Fitting a nanobody to the helices of a hemerythrin

The target is a hemerythrin from an unclassified member of Candidatus Margulisiibacteriota, and the sequence here may be just one domain of the protein. The site is a mostly helical surface that mixes hydrophobic side chains with charged and polar ones.

Target sequence: MDFIVWNDTYSLNVANINEQHKELFELINNFYRGVDKSINKKTLSKVLAEFLNYTKYHFSTEETFLHKHDYPYYEEHKLVHDKFIMEIVDFQKAFNNDDIQPTIELLKFIKNWLISHIFIMDKQYSTYFQENDMIPG

Starting nanobody (VHH) sequence: EVQLQESGGGLVQAGGSLRLSCAASGRTDNISSMGWFRQAPGKEREFVAEIRWFTGKTYYADSVKGRFTISRDNAKNTVYLQMNSLKPEDTAVYYCAATDINSARPDYWGQGTQVTVSS

Computed backbone of the complex, before any changes:
């Protein structure tokens, strides 16, 4: 059973971003399953690293797109991305150092972040480009 | 909507201590951090301390580092500011603030609590 489930209400007017969001959903589900099944630390650390690396890739894709098109709220959008990355990197360091363990609460935080980010900030730029007849890239 | 309620302010002599509390209620499931700002008369509101929701990592303004400690009770959605070695320049209205997970700046503010440090 999936922890986070895609449906068309998440869809933006940017097909490659939609595909990246779907991939993020699957990576979150993989991370959730690893925590739920209490897999060994080495494997769970790898799953977290894969999630974090893909998240950075996805954010870079979005940020490049927004910057290229002179999106007025690019800096605010990037700050929120940077803040999320910093939270996950800080968690990764503490987890690798055996100071904390991943929990279902962490997974709920990640899920809530992504869902809220898509509906609030990503929909905002999608609406902006649609209203200004810009071609998503 | 998130509501923030501060308590613990008051009058204290220099060198003394106070402990501020801030309870969050309402839709708190999307809060990424909570913290404290302060505003002295005639000055702009300035950052004091912040604690991150999940990791518990803390951040402090240089002017309070080593004297103030922010902490959180996760079960109660409450943050505390322990203020030690207080100085007259710490006199201000202290505001509790909360930041949504998709915001780069505070979205919710308490009404403020006065802290007055006498010489």
């Amino acid at each position: 059973m999936d922890f986070i489930v895609w449906n068309d209400t998440y869809s933006l007017n940017v097909a490659n971003i939609n595909e990246q969001h779907k991939e993020l959903f699957e990576l979150i589900n993989n991370f959730y399953r690893g925590v739920d099944k209490s897999i060994n630390k080495k494997t769970l650390s790898k799953v977290l690293a894969e999630f974090l690396n893909y998240t950075k890739y996805h954010f870079s894709t979005e940020e490049t797109f927004l910057h290229k098109h002179d999106y007025p709220y690019y800096e605010e959008h990037k700050l929120v991305h940077d803040k999320f990355i910093m939270e996950i990197v800080d968690f990764q360091k503490a987890f690798n150092n055996d100071d904390i363990q991943p929990t279902i609460e962490l997974l709920k935080f990640i899920k809530n972040w992504l869902i809220s980010h898509i509906f609030i900030m990503d929909k905002q730029y999608s609406t902006y480009f649609q209203e200004n007849d810009m071609i998503p890239g | 909507e998130v509501q923030l309620q501060e308590s613990g302010g008051g009058l204290v002599q220099a060198g003394g201590s106070l402990r501020l509390s801030c309870a969050a209620s309402g839709r708190t499931d999307n809060i990424s951090s909570m913290g404290w700002f302060r505003q002295a008369p005639g000055k702009e509101r300035e950052f004091v301390a912040e604690i991150r929701w999940f990791t518990g990592k803390t951040y402090y303004a240089d002017s309070v580092k080593g004297r103030f400690t922010i902490s959180r009770d996760n079960a109660k959605n409450t943050v505390y500011l322990q203020m030690n070695s207080l100085k007259p320049e710490d006199t201000a209205v202290y505001y509790c603030a909360a930041t949504d997970i998709n915001s780069a700046r505070p979205d919710y503010w308490g009404q403020g609590t006065q802290v007055t440090v006498s010489s």

Residues are numbered sequentially along each chain, not by an antibody scheme. Edits are always to the binder, whose binding loops are CDR1, CDR2 and CDR3. Every structure and outcome here is a computed prediction, plausible perhaps, but unmeasured. The starting design, our first running best, has no reliably predicted placement on the target.

Problem. What happens when N102D turns an amide in CDR3 into an acid?

Solution. The modelled interface deteriorates, and we keep the starting design. Neither version is placed reliably, so no contact can explain the loss.

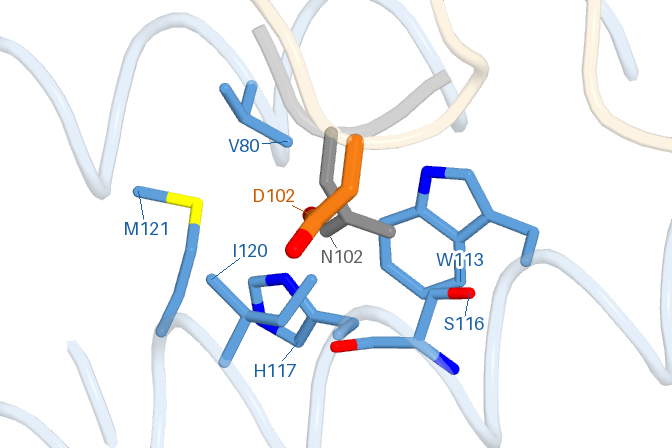
N102D near target W113, S116 and H117, with the old side chain gray, the new one orange and target residues blue. Dashes in these pictures mark polar contacts in a single prediction; the text goes by what most predictions agree on, which may be fewer bonds.

Problem. What does D29T do by removing a negative charge from CDR1?

Solution. It leaves the modelled interface about the same and is not kept. Where the nanobody sits remains uncertain.

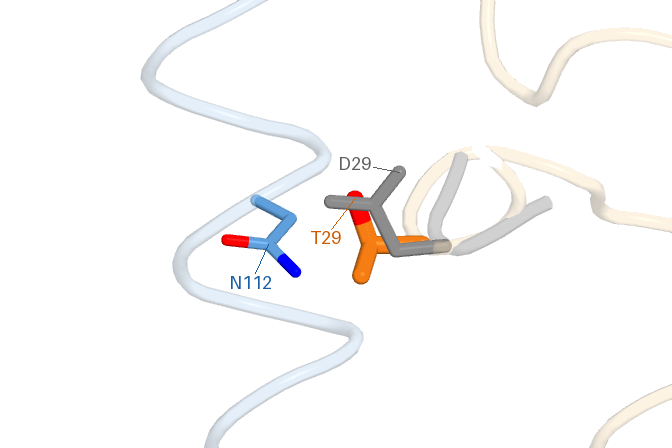
D29T with target N112.

Problem. Suppose D29Q+N102E takes an acid out of CDR1 and puts one into CDR3. What follows?

Solution. The modelled interface deteriorates, so the start remains the running best. With no trustworthy placement, we have no contacts to consult. Both variants with an acid at binder position 102 fare worse, which hints that the charge is unwelcome, though D29Q could contribute here.

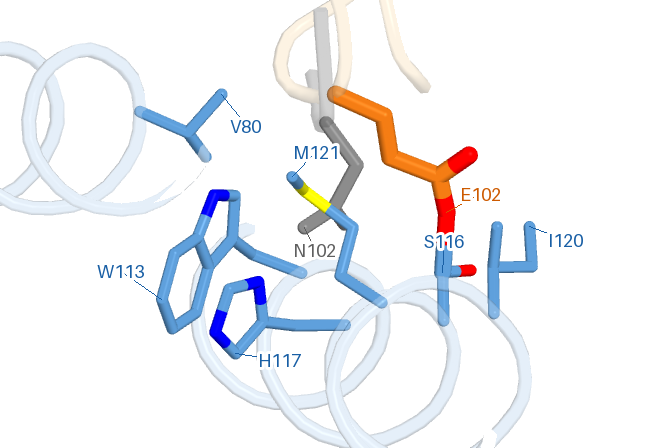
N102E with target W113, S116 and H117.

Problem. In CDR2, T55V+K57G replaces a hydroxyl with a methyl and removes a lysine side chain. How does it fare?

Solution. The modelled interface holds roughly level, and the pair is set aside. The nanobody still finds no definite seat.

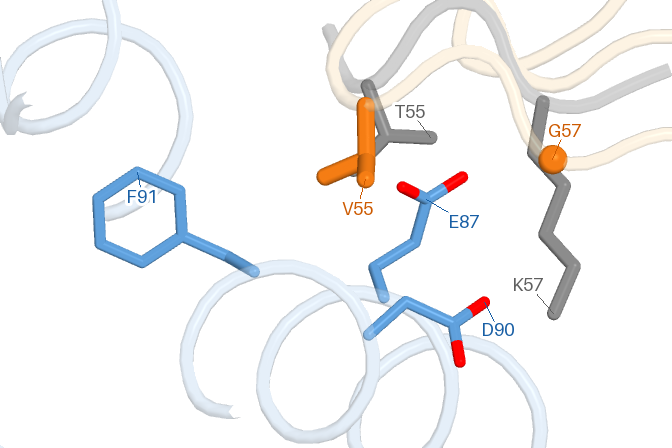
T55V+K57G with target E87, D90 and F91.

Problem. N102Q keeps the CDR3 amide and extends it by one carbon. What do you expect?

Solution. The modelled interface improves, and this variant becomes the running best. The nanobody now has a credible placement. Its Q102 hydrogen-bonds to the backbone of target W113 and to target S116 and H117, also resting against those last two.

Glutamine probably reaches partners that asparagine cannot. Glutamate has similar length, but its charged end cannot donate hydrogen bonds, so reach and a neutral amide both seem to matter.

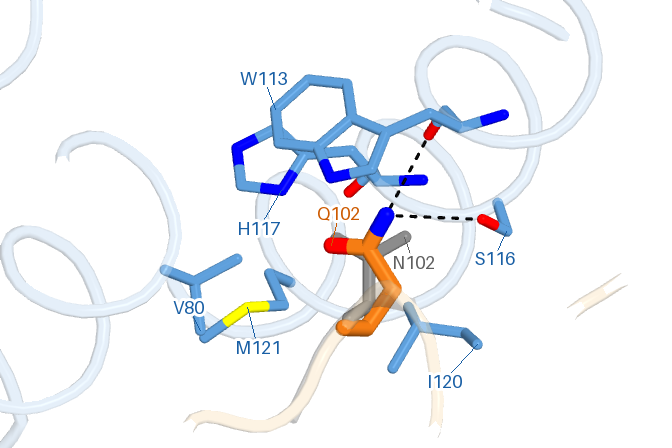
N102Q with target W113, S116 and H117.

Problem. What comes of F54L, which trades an aromatic ring in CDR2 for a smaller, branched side chain?

Solution. The edit improves the modelled interface and is carried forward. Binder F54 lies against target L106 and F109, while L54 keeps these contacts and also meets target E87 and F91. Leucine may settle into this largely hydrophobic patch more easily than a rigid ring.

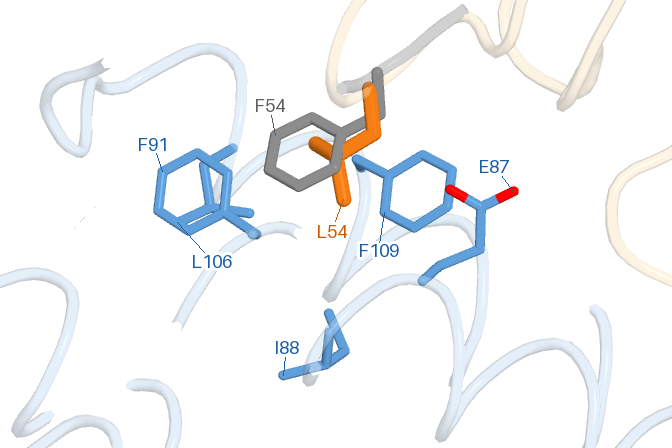
F54L with target E87, F91, L106 and F109.

Problem. I101V trims one carbon from a CDR3 side chain. What is the effect?

Solution. The modelled interface deteriorates, so isoleucine stays. Binder I101 presses against target F109, N112 and W113. Valine preserves the backbone hydrogen bond to target W113 but loses touch with N112, and a new bond from the backbone of binder D100 to target K83 does not compensate. The extra carbon apparently fills useful space.

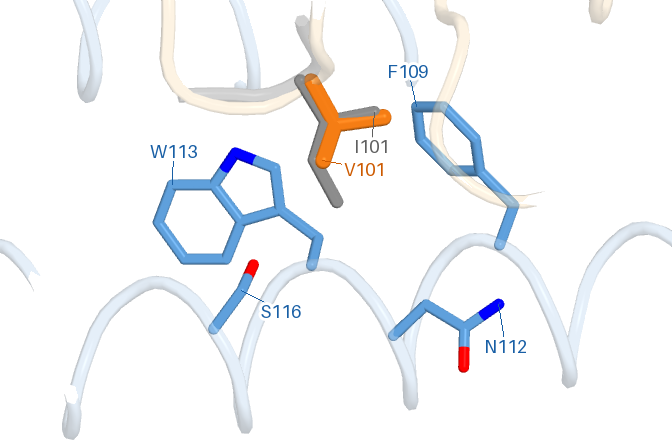
I101V with target F109, N112 and W113.

Problem. How does CDR2 respond to R52Y+T55V, which exchanges a positive charge for an aromatic ring and a hydroxyl for a methyl?

Solution. The modelled interface improves, and both edits join the running best. Binder R52 gives up a salt bridge with target E87, while Y52 lies across target K83, M86 and E87. Binder V55 touches target D90 and F91, just as threonine does. Elsewhere, the binder's D100 backbone bonds to target K83, and its A104 meets target L79.

A ring can cover methionine and the carbon stems of charged residues, which may outweigh an exposed salt bridge. Still, the edits arrive together, so neither can claim the credit alone.

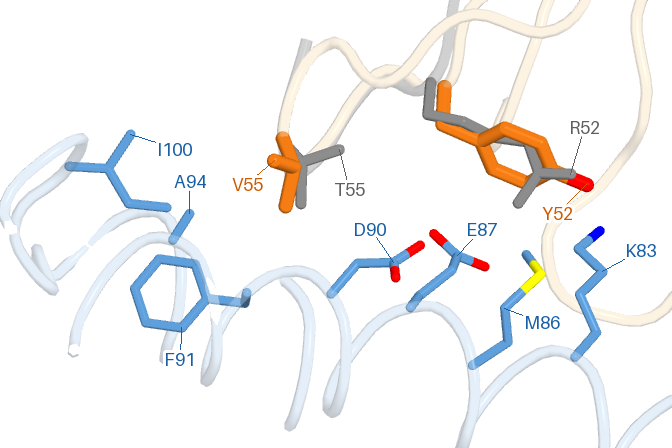
R52Y+T55V with target K83, M86, E87, D90 and F91.

Problem. What does D29Q do on its own, swapping the CDR1 acid for a longer amide?

Solution. The modelled interface is essentially unchanged, and aspartate stays. Either side chain only grazes target N112, which may explain the indifference. Binder L54 loses contact with target E87 at no evident cost.

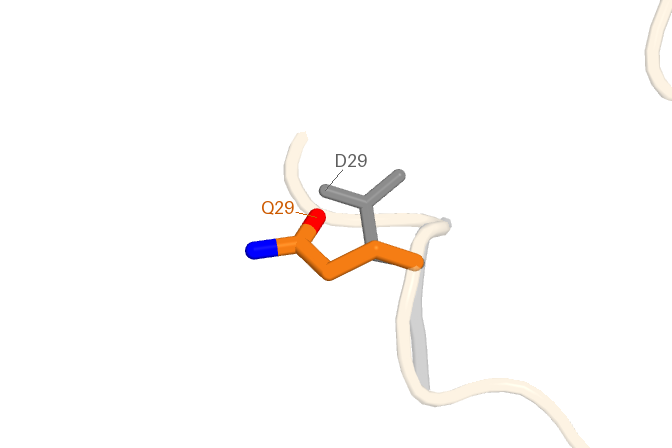
D29Q, with no target residue near enough to be drawn.

Problem. With its CDR2 neighbors changed, what happens if L54F restores the original ring?

Solution. The modelled interface deteriorates sharply, and we retain leucine. Binder F54 keeps leucine's contacts and even adds target I88, while binder Y59 gains a hydrogen bond to target D90. But D90 loses its packing with binder V55 and its salt bridge with binder K57, and the binder's D100 backbone lets go of target K83. The ring seems to make room for itself at the expense of other contacts.

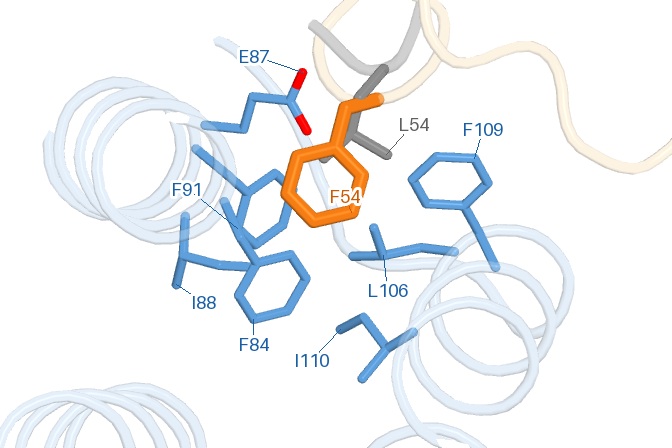
L54F with target E87, I88, L106 and F109.

Problem. D29N+S32R+K57H makes CDR1 more positive and puts a histidine in CDR2. Where does that lead?

Solution. To a large deterioration of the modelled interface, so none of it is kept. Binder S32 hydrogen-bonds to target K83, whereas R32, lying against target K83 and E87, brings a positive charge close to that lysine. Binder H57 touches and hydrogen-bonds to target D90 but lacks the salt bridge, and binder N29 has no lasting contact.

The backbones of binder D100 and S103 also release target K83, and binder L54 leaves target E87. Repulsion at K83 is a plausible cause, though this variant cannot isolate it.

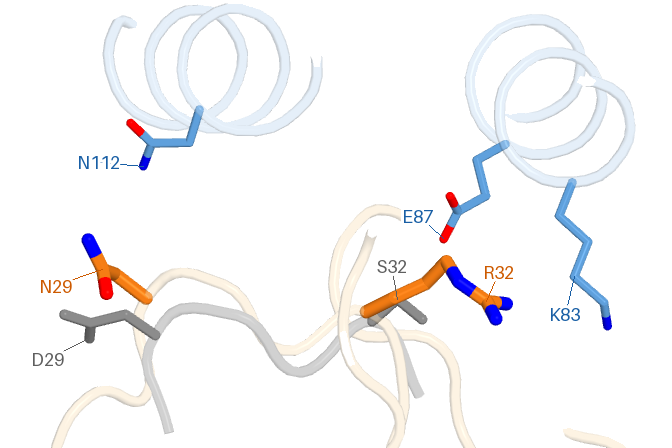
D29N+S32R with target K83, E87 and N112.

Problem. A104V adds two methyl groups in CDR3. What is your guess?

Solution. The modelled interface improves, and V104 enters the running best. Alanine reaches target L79, while valine reaches both L79 and V80, presumably burying more hydrophobic surface.

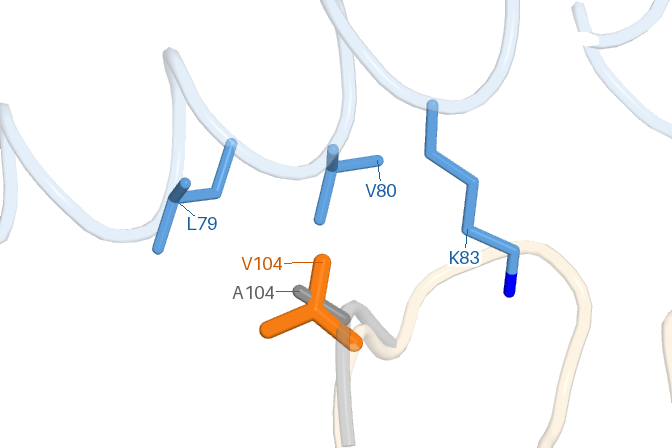
A104V with target L79, V80 and K83.

Problem. How about D29T+Y52W+I101Y, which removes the CDR1 acid and enlarges side chains in CDR2 and CDR3?

Solution. The modelled interface deteriorates greatly, and the running best stands. Binder T29 makes no stable contact, and binder W52 lies on target K83, M86 and E87. Binder Y101 still touches target N112 and W113 but loses its backbone hydrogen bond to W113.

Also gone are the bonds from binder Q102 to target S116 and from the binder's D100 and S103 backbones to target K83. Added bulk may displace CDR3, but we cannot blame a single edit.

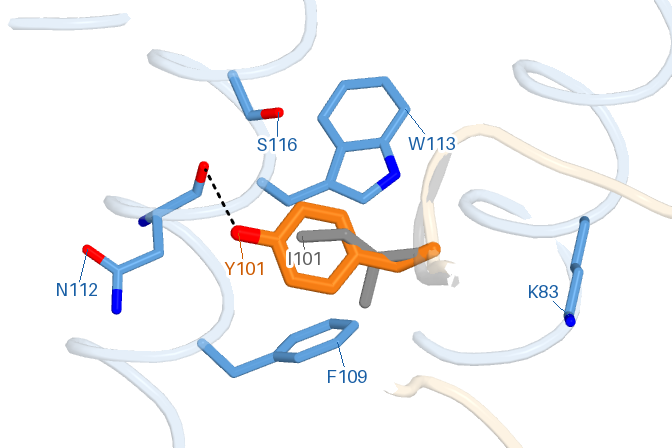
I101Y with target F109, N112 and W113.

Problem. L54F+Y59R+I101F puts phenylalanines in CDR2 and CDR3 and an arginine in CDR2. What results?

Solution. The modelled interface deteriorates steeply, and all three edits are dropped. The rings do add contacts, binder F54 with target I88 and binder F101 with target F109, while R59 loses the tyrosine's faint touch on target M86. Yet binder V55 leaves target D90, and the hydrogen bonds from binder D100 to target K83 and from binder Q102 to target S116 disappear. L54F is harmful by itself, so the share of the other edits is unclear.

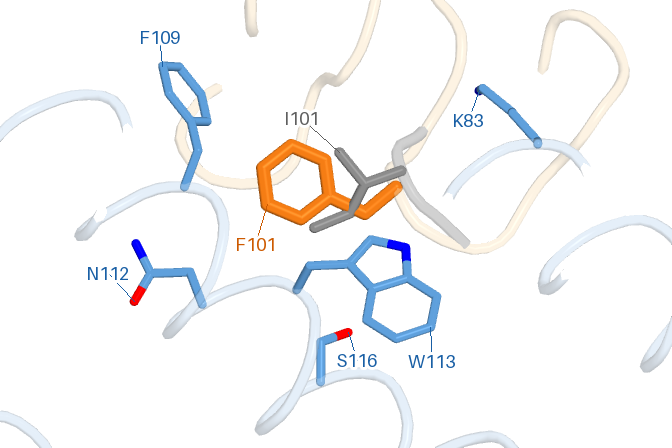
I101F with target F109, N112 and W113.

Problem. N30L+W53L+K57R puts leucines in CDR1 and CDR2 and exchanges one positive CDR2 residue for another. What results?

Solution. The modelled interface improves, and all three edits are carried forward. Binder L30 rests against target N112, which asparagine only brushes. Binder R57 preserves the salt bridge with target D90 and adds contact with target M86. Neither residue at binder position 53 engages the target steadily. Extra packing with the charge pair intact could explain the gain, but the separate contributions are unknown.

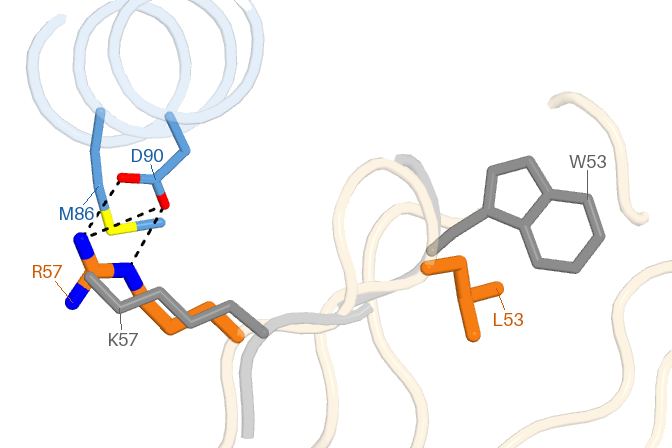
W53L+K57R with target M86 and D90.

Problem. What does L54W do by placing the largest aromatic side chain in CDR2?

Solution. With tryptophan the modelled interface deteriorates, so leucine remains. Binder W54 touches target F109 but loses target L106. As with phenylalanine, a broad, flat side chain seems to be a poorer shape for this patch.

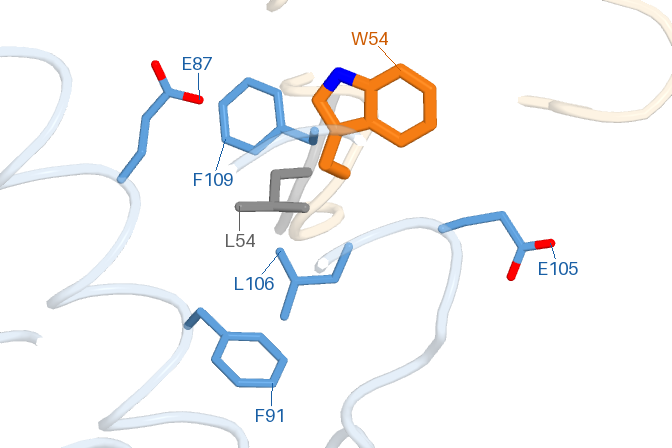
L54W with target F91, L106 and F109.

The best design overall carries N30L+R52Y+W53L+F54L+T55V+K57R+N102Q+A104V. Its modelled interface is greatly improved over the start and is predicted with confidence.

Final sequence: EVQLQESGGGLVQAGGSLRLSCAASGRTDLISSMGWFRQAPGKEREFVAEIYLLVGRTYYADSVKGRFTISRDNAKNTVYLQMNSLKPEDTAVYYCAATDIQSVRPDYWGQGTQVTVSS

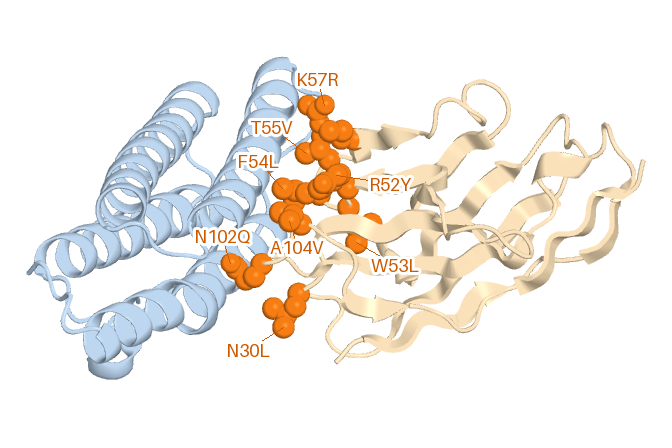
The whole final complex, with the target pale blue, the binder pale orange and side chains that differ from the start as orange spheres.

So what does this target want from a binder? In CDR3, the predictions favor a long, neutral amide at 102 for hydrogen bonds to target W113, S116 and H117. They favor branched hydrophobic residues nearby, with isoleucine at 101 against target F109, N112 and W113, and valine at 104 against target L79 and V80. The binder's unedited R105 forms a salt bridge with target E76.

In CDR2, they favor leucine at 54 against target L106 and F109. With less certainty, because these edits come in groups, they favor tyrosine at 52 over target K83, M86 and E87, valine at 55 by target D90 and F91, and a positive residue at 57 paired with D90. In CDR1, leucine at 30, also from a group, covers target N112. Binder D29 hydrogen-bonds to N112 in the final model, although single edits at 29 change little. The binder's small, polar S32 joins its D100 and S103 backbones in holding target K83.

The predictions argue against aromatic rings at binder position 54 and a shorter side chain at 101. More tentatively, they argue against rings at 101, an acid at 102 and a positive charge beside target K83. An added contact appears to be worth having only when the surrounding hydrogen bonds survive it.